# Reading the interface between a minibinder and NAD kinase

This site on NAD kinase poses a problem of mixed chemistry. Leucines and prolines lie among charged arginines and exposed backbone groups, so a binder has to cover oily surface while compensating polar atoms for the water they lose.

Target sequence: MPVDLHPLRMRARTVTGEMAESYGVNEVSVFRETRQAAHLAIDIDGVCRMPELVCDGVLVATPAGSTAYNLSAHGPIIPLGANLLALTPISPFRPRRWRGALLPSRTRFRIRVLDPDKRPVSAVADFTEVRDVVEVEVWEDRTVSFRLLFDPEHNLEERILKEQFIP

Starting binder, 82 residues: GKYPAELDNGEKVEIKLKDIDWIDVLVLDEEGRLLDLPQTDKPPEEVERIARKLIEKYGVPEVNIYFIMKDGTIKKVVLRRN

All structures here, and all verdicts on whether binding rises, falls or holds, come from computation rather than measurement. Each step mutates the current lead, initially the starting binder, and is compared with it.

## Step 1: D24R

Problem: How is D24R predicted to affect recognition of the target?

Solution: Predicted recognition suffers. D24, on the binder's third strand, hydrogen-bonds to the backbone of target L102. The longer, positive arginine bonds to the backbone of target G100 instead, and binder L26 and I74 lose touch with target L103 and P79, respectively. Although I74 picks up target P76, the shift seems to disturb the fit. The lead is unchanged.

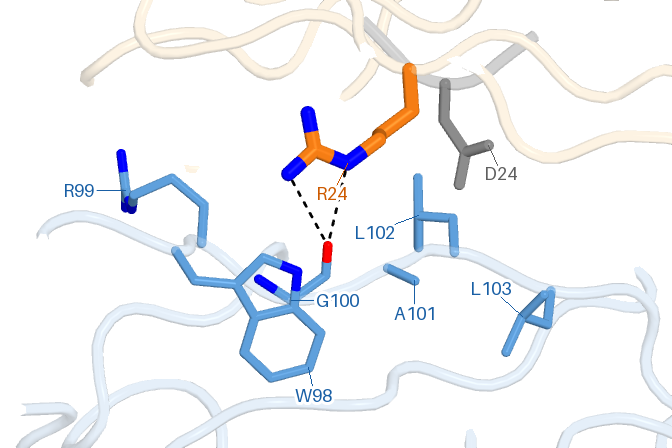
D24R beside target residues W98 through L103, with the old side chain in gray, the new one in orange and the target's residues in blue. Dashes in these pictures mark polar contacts in a single prediction; the text follows the consensus of the predictions, so the two can differ.

## Step 2: I68W

Problem: In what direction, if any, would I68W move predicted binding?

Solution: Sharply downward. I68, on the binder's fourth strand, rests against target P76 and L102. With tryptophan, the complex has no reliable modelled arrangement, probably because the rigid double ring is too bulky here. Isoleucine stays.

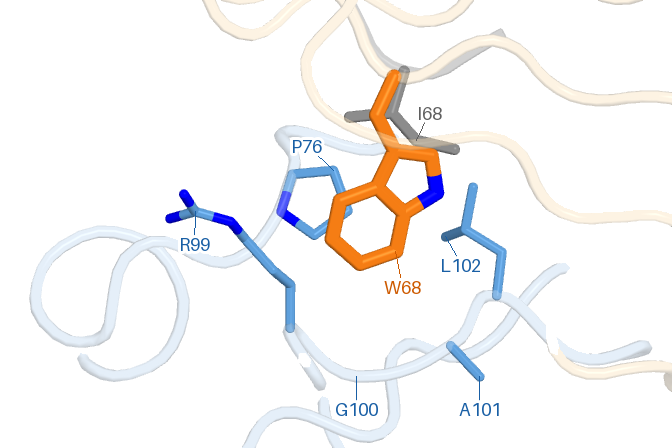
I68W with target P76 and R99 through L102.

## Step 3: P38M

Problem: Does P38M make the modelled association less stable?

Solution: Yes, much less stable in the model. Binder loop residue P38 only grazes target L103, yet the methionine variant cannot be placed with confidence. So little contact does not explain the loss; proline's ring may hold the loop in shape. The mutation is dropped.

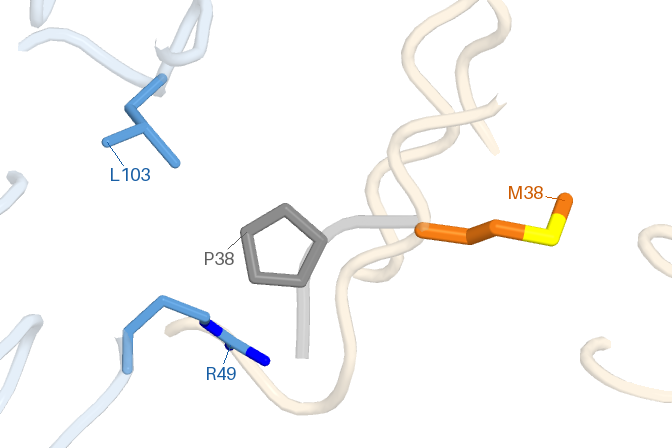
P38M overlaid on the earlier design's pose, with target R49 and L103.

## Step 4: L26M

Problem: Characterise the predicted effect of L26M on binding.

Solution: Favourable: predicted binding improves. On the binder's third strand, methionine lies against target L103 and P104, as leucine does. Elsewhere, binder L37 gains contact with target L103 and binder Q39 hydrogen-bonds to target W98, while binder W22 leaves target G100. The flexible, unbranched side chain may let its neighbours settle better. This variant becomes the current lead.

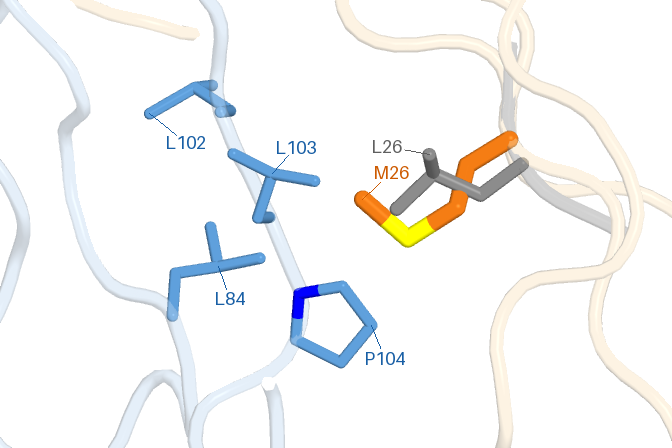
L26M with target L84, L102, L103 and P104.

## Step 5: D21F

Problem: What does D21F do to predicted recognition of the target?

Solution: Predicted recognition looks essentially the same. D21, on the binder's third strand, forms a salt bridge with target R99, whereas phenylalanine leans against that arginine. Aromatic rings associate well with arginine, which may offset the lost charge pair. The lead keeps aspartate.

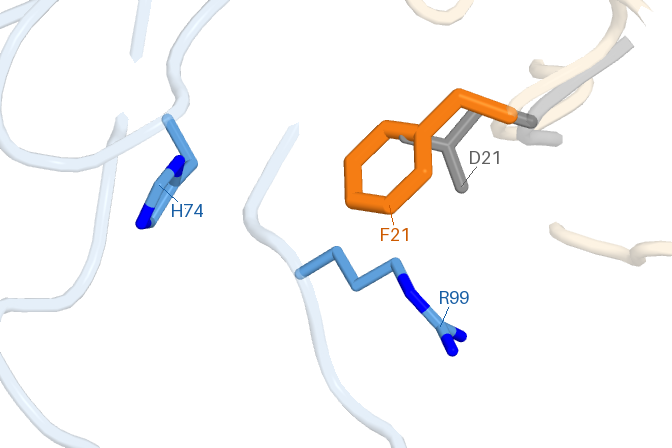
D21F with target H74 and R99.

## Step 6: W22P

Problem: Which way, if at all, is W22P expected to move binding?

Solution: Steeply downward in the prediction. W22, on the binder's third strand, lies against target R99, and the proline variant finds no dependable binding position. Proline removes both a broad aromatic face and the backbone NH that strands use for pairing, so either packing or folding could be responsible. Tryptophan remains.

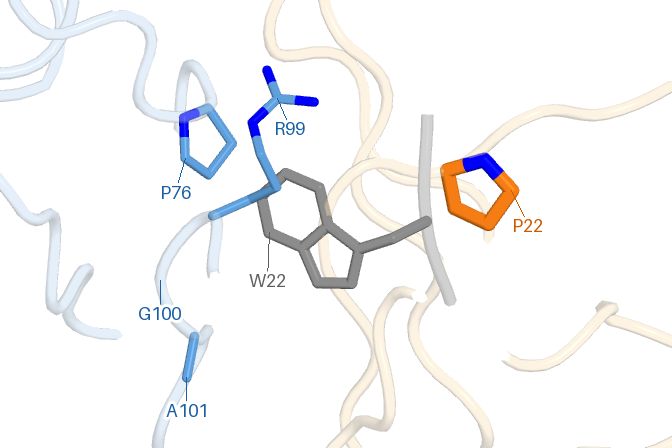
W22P overlaid on the earlier design's pose, with target P76, R99, G100 and A101.

## Step 7: I74V

Problem: Does I74V destabilise the predicted complex?

Solution: Yes, the modelled association becomes less stable. I74, on the binder's fifth strand, spans target P79 and L102. Valine, one carbon smaller, reaches only L102, and binder L34 also loses contact with target R49. The shorter side chain probably leaves this hydrophobic patch underfilled. Isoleucine is retained.

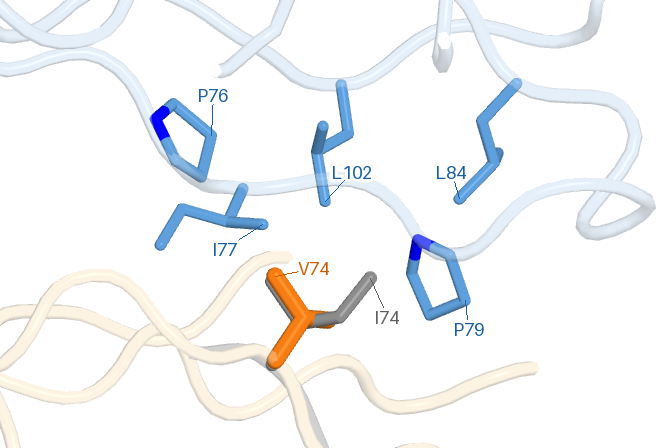
I74V with target P76, I77, P79, L84 and L102.

## Step 8: D24Q

Problem: Characterise the computed effect of D24Q on binding.

Solution: Favourable: computed binding improves. On the binder's third strand, glutamine preserves aspartate's hydrogen bond to the backbone of target L102 and also nestles against that residue. A longer, neutral side chain plausibly suits a polar group in oily surroundings. The gain comes despite lost hydrogen bonds from the backbones of binder E31 and L35 to target R106 and R49, respectively, and from binder Q39 to target W98. The current lead now carries L26M+D24Q.

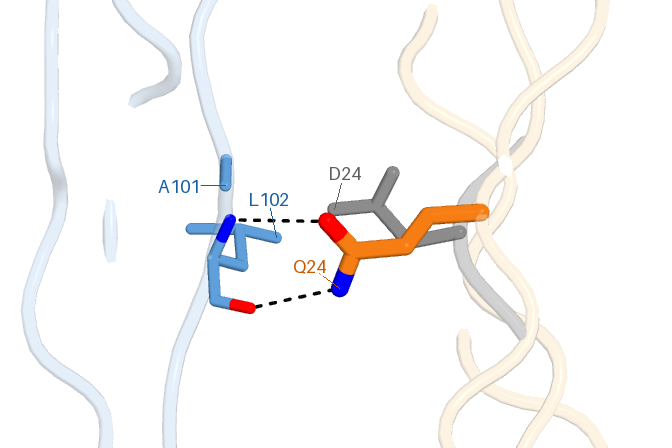
D24Q with target A101 and L102.

## Step 9: E31N

Problem: How does E31N affect modelled recognition of the target?

Solution: Modelled recognition is essentially unchanged. In this binder loop, neither glutamate nor asparagine holds a lasting contact with the target, which probably makes the charge dispensable. Binder I68 gains contact with target P76, to no evident benefit. The lead keeps E31.

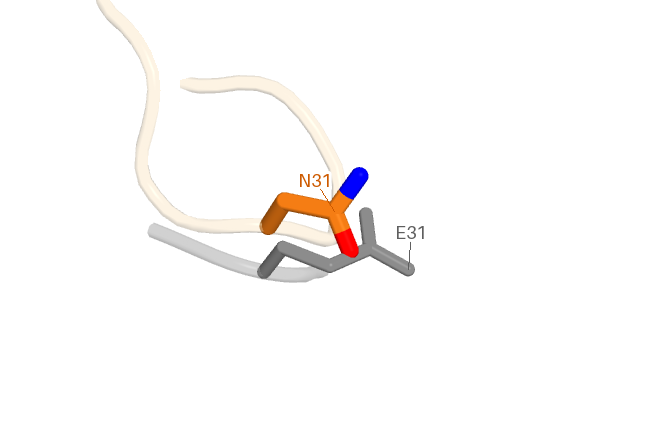
E31N, with no target residue near enough to draw.

## Step 10: R33K

Problem: In what direction, if any, would R33K shift predicted binding?

Solution: In neither direction; the prediction stays about level. The mutation preserves the positive charge in a binder loop, and neither side chain consistently engages the target. The lead stands.

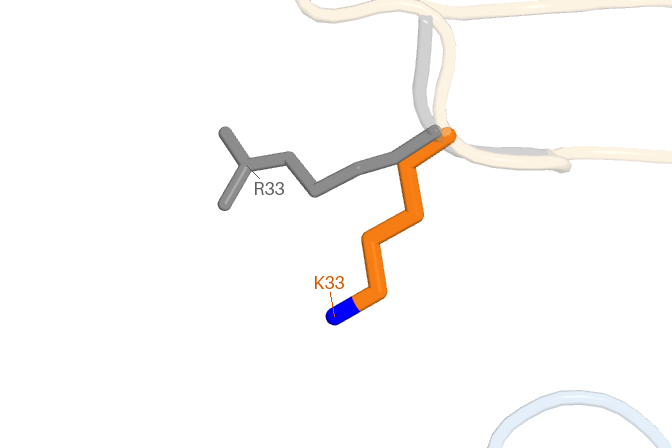
R33K, with no target residue in drawing range.

## Step 11: L35M

Problem: Is L35M predicted to make association less stable?

Solution: No, predicted stability is about the same. Leucine and methionine alike only brush target R49 from this binder loop, so exchanging similarly sized oily groups probably matters little. Leucine stays.

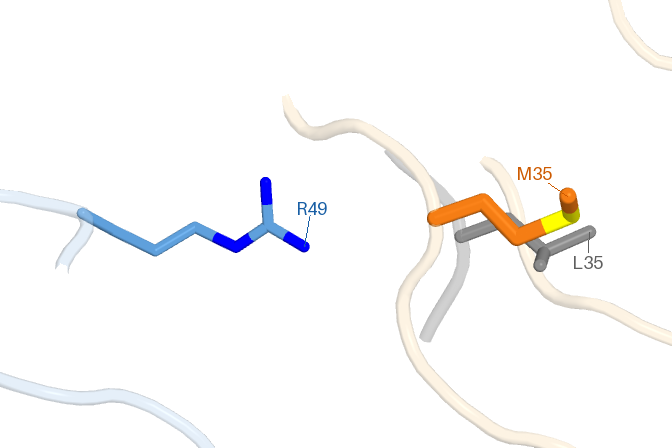
L35M with target R49.

## Step 12: I68M

Problem: Characterise the expected effect of I68M on binding.

Solution: Neutral: expected binding is about unaltered. In the current lead, I68 on the fourth strand contacts target L102. Methionine also reaches target P76, and the backbone of binder L35 regains its hydrogen bond to target R49. A flexible chain apparently fits where tryptophan does not, but the added contacts bring no clear reward. The mutation is not adopted.

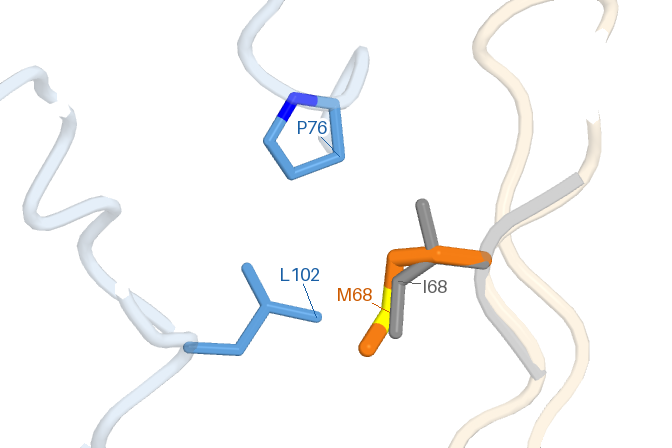
I68M with target P76 and L102.

## Step 13: Q24M

Problem: What effect is Q24M predicted to have on recognition?

Solution: Predicted recognition suffers. Methionine sits against target A101 and L102 but cannot reproduce glutamine's hydrogen bond to the L102 backbone. Binder I68 also loses touch with target L102. Binder L34 gains contact with target I44, and the backbones of binder L34 and L35 bond to target R49, without making up the difference. The likely cost is covering a polar backbone group while leaving it unpaired. Glutamine remains.

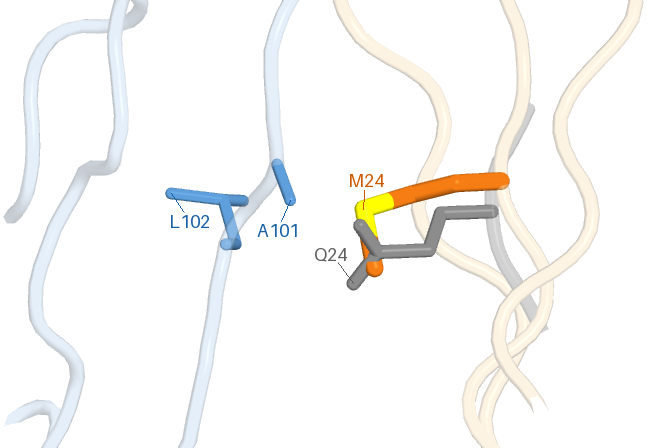
Q24M with target A101 and L102.

## Step 14: Y66K

Problem: Which way, if any, does Y66K move computed binding?

Solution: Far downward in the computation. Y66, on the binder's fourth strand, covers target L84 and L102. With lysine, no trustworthy complex emerges. Replacing a broad ring with a thin, charged chain probably suits these leucines poorly. The lead keeps tyrosine.

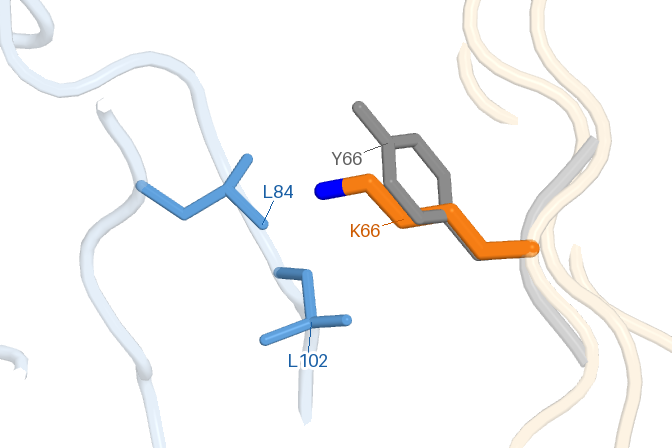
Y66K overlaid on the earlier design's pose, with target L84 and L102.

## Step 15: D21W

Problem: Does D21W make the modelled association less stable?

Solution: Yes, predicted stability falls. Tryptophan trades the salt bridge with target R99 for close contact with it, while binder D41 gains a salt bridge to target R97 and binder I68 meets target P76. Phenylalanine gives up the same bridge without penalty in the earlier lead, so the contacts do not explain the decline; the larger ring may fit awkwardly. Aspartate stays.

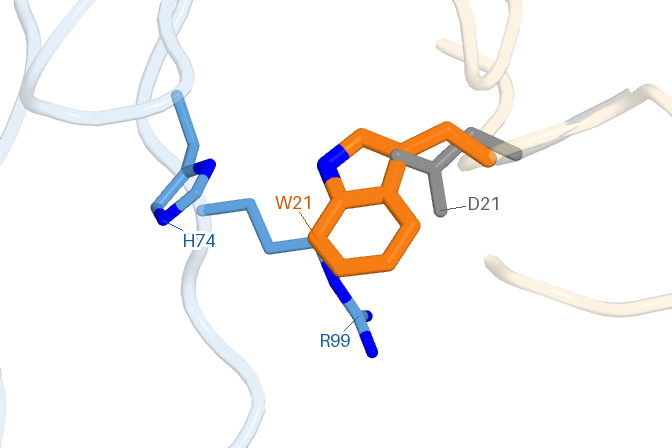
D21W with target H74 and R99.

## Step 16: I68V

Problem: Characterise the predicted effect of I68V on binding.

Solution: Neutral: predicted binding holds roughly steady. Isoleucine rests against target L102, whereas valine only skims it and target P76. The backbone of binder L34 gains a hydrogen bond to target R49. Binder position 68 seems to tolerate trimming better than position 74. The lead is unchanged.

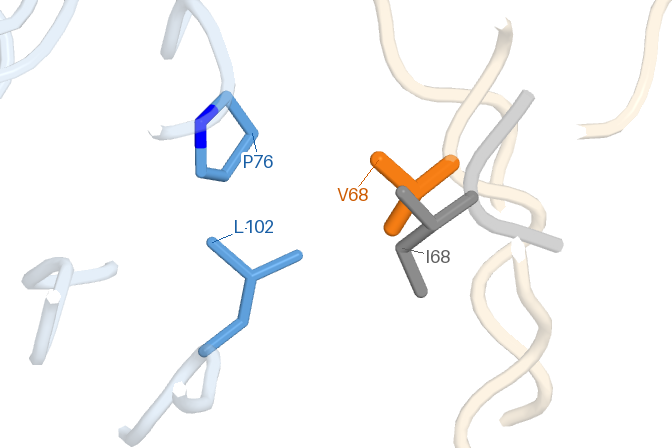
I68V with target P76 and L102.

## Step 17: Q24R

Problem: How is Q24R expected to affect recognition of the target?

Solution: Expected recognition suffers greatly. Arginine again bonds to the backbone of target G100, abandoning glutamine's hydrogen bond and packing at target L102. Binder Q39 loses its own bond to that G100 backbone, and binder I74 leaves target P79. New contacts from binder W22 to target P76 and G100, and from binder I68 to P76, do not compensate. Arginine appears to overshoot its position and displace other interactions. Glutamine is retained.

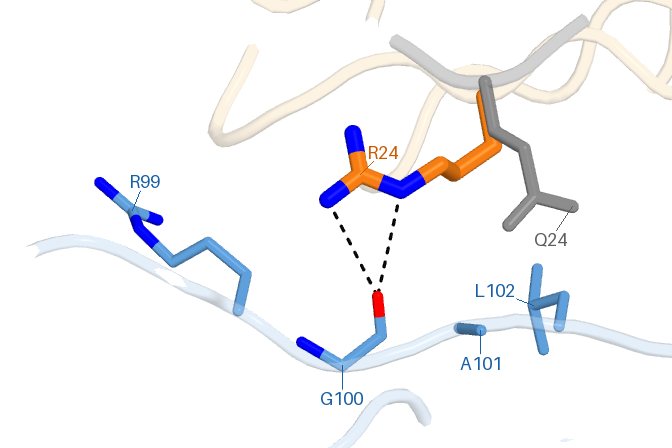
Q24R with target R99, G100, A101 and L102.

## What the target wants

The best design overall carries L26M+D24Q. Its interface is modelled with confidence, and it is predicted to bind far better than the starting binder.

Final sequence: GKYPAELDNGEKVEIKLKDIDWIQVMVLDEEGRLLDLPQTDKPPEEVERIARKLIEKYGVPEVNIYFIMKDGTIKKVVLRRN

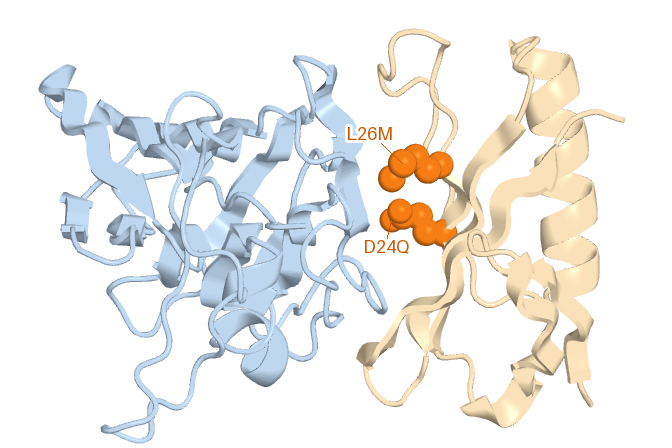
The final complex, with the target in pale blue, the binder in pale orange and the side chains changed from the start as orange spheres.

The predictions favour an interface centred on target L102. Binder position 24 does best with glutamine, which both bonds to that residue's backbone and lies against it. Around it, the models favour hydrophobic coverage from the binder: M26 on target L103 and P104, Y66 on target L84 and L102, and I74 spanning target P79 and L102. Binder position 68 accepts isoleucine, valine or methionine.

Beside target R99, the predictions favour keeping binder W22, with aspartate or phenylalanine at position 21. A backbone hydrogen bond between binder G72 and target I77 is present in both the starting and final models, though never tested. Binder loop positions 31, 33 and 35 tolerate the mild changes tried.

In the binder, the predictions argue against arginine or methionine in place of Q24, tryptophan at 21 or 68, proline at 22, lysine at 66, valine at 74 and methionine in place of P38.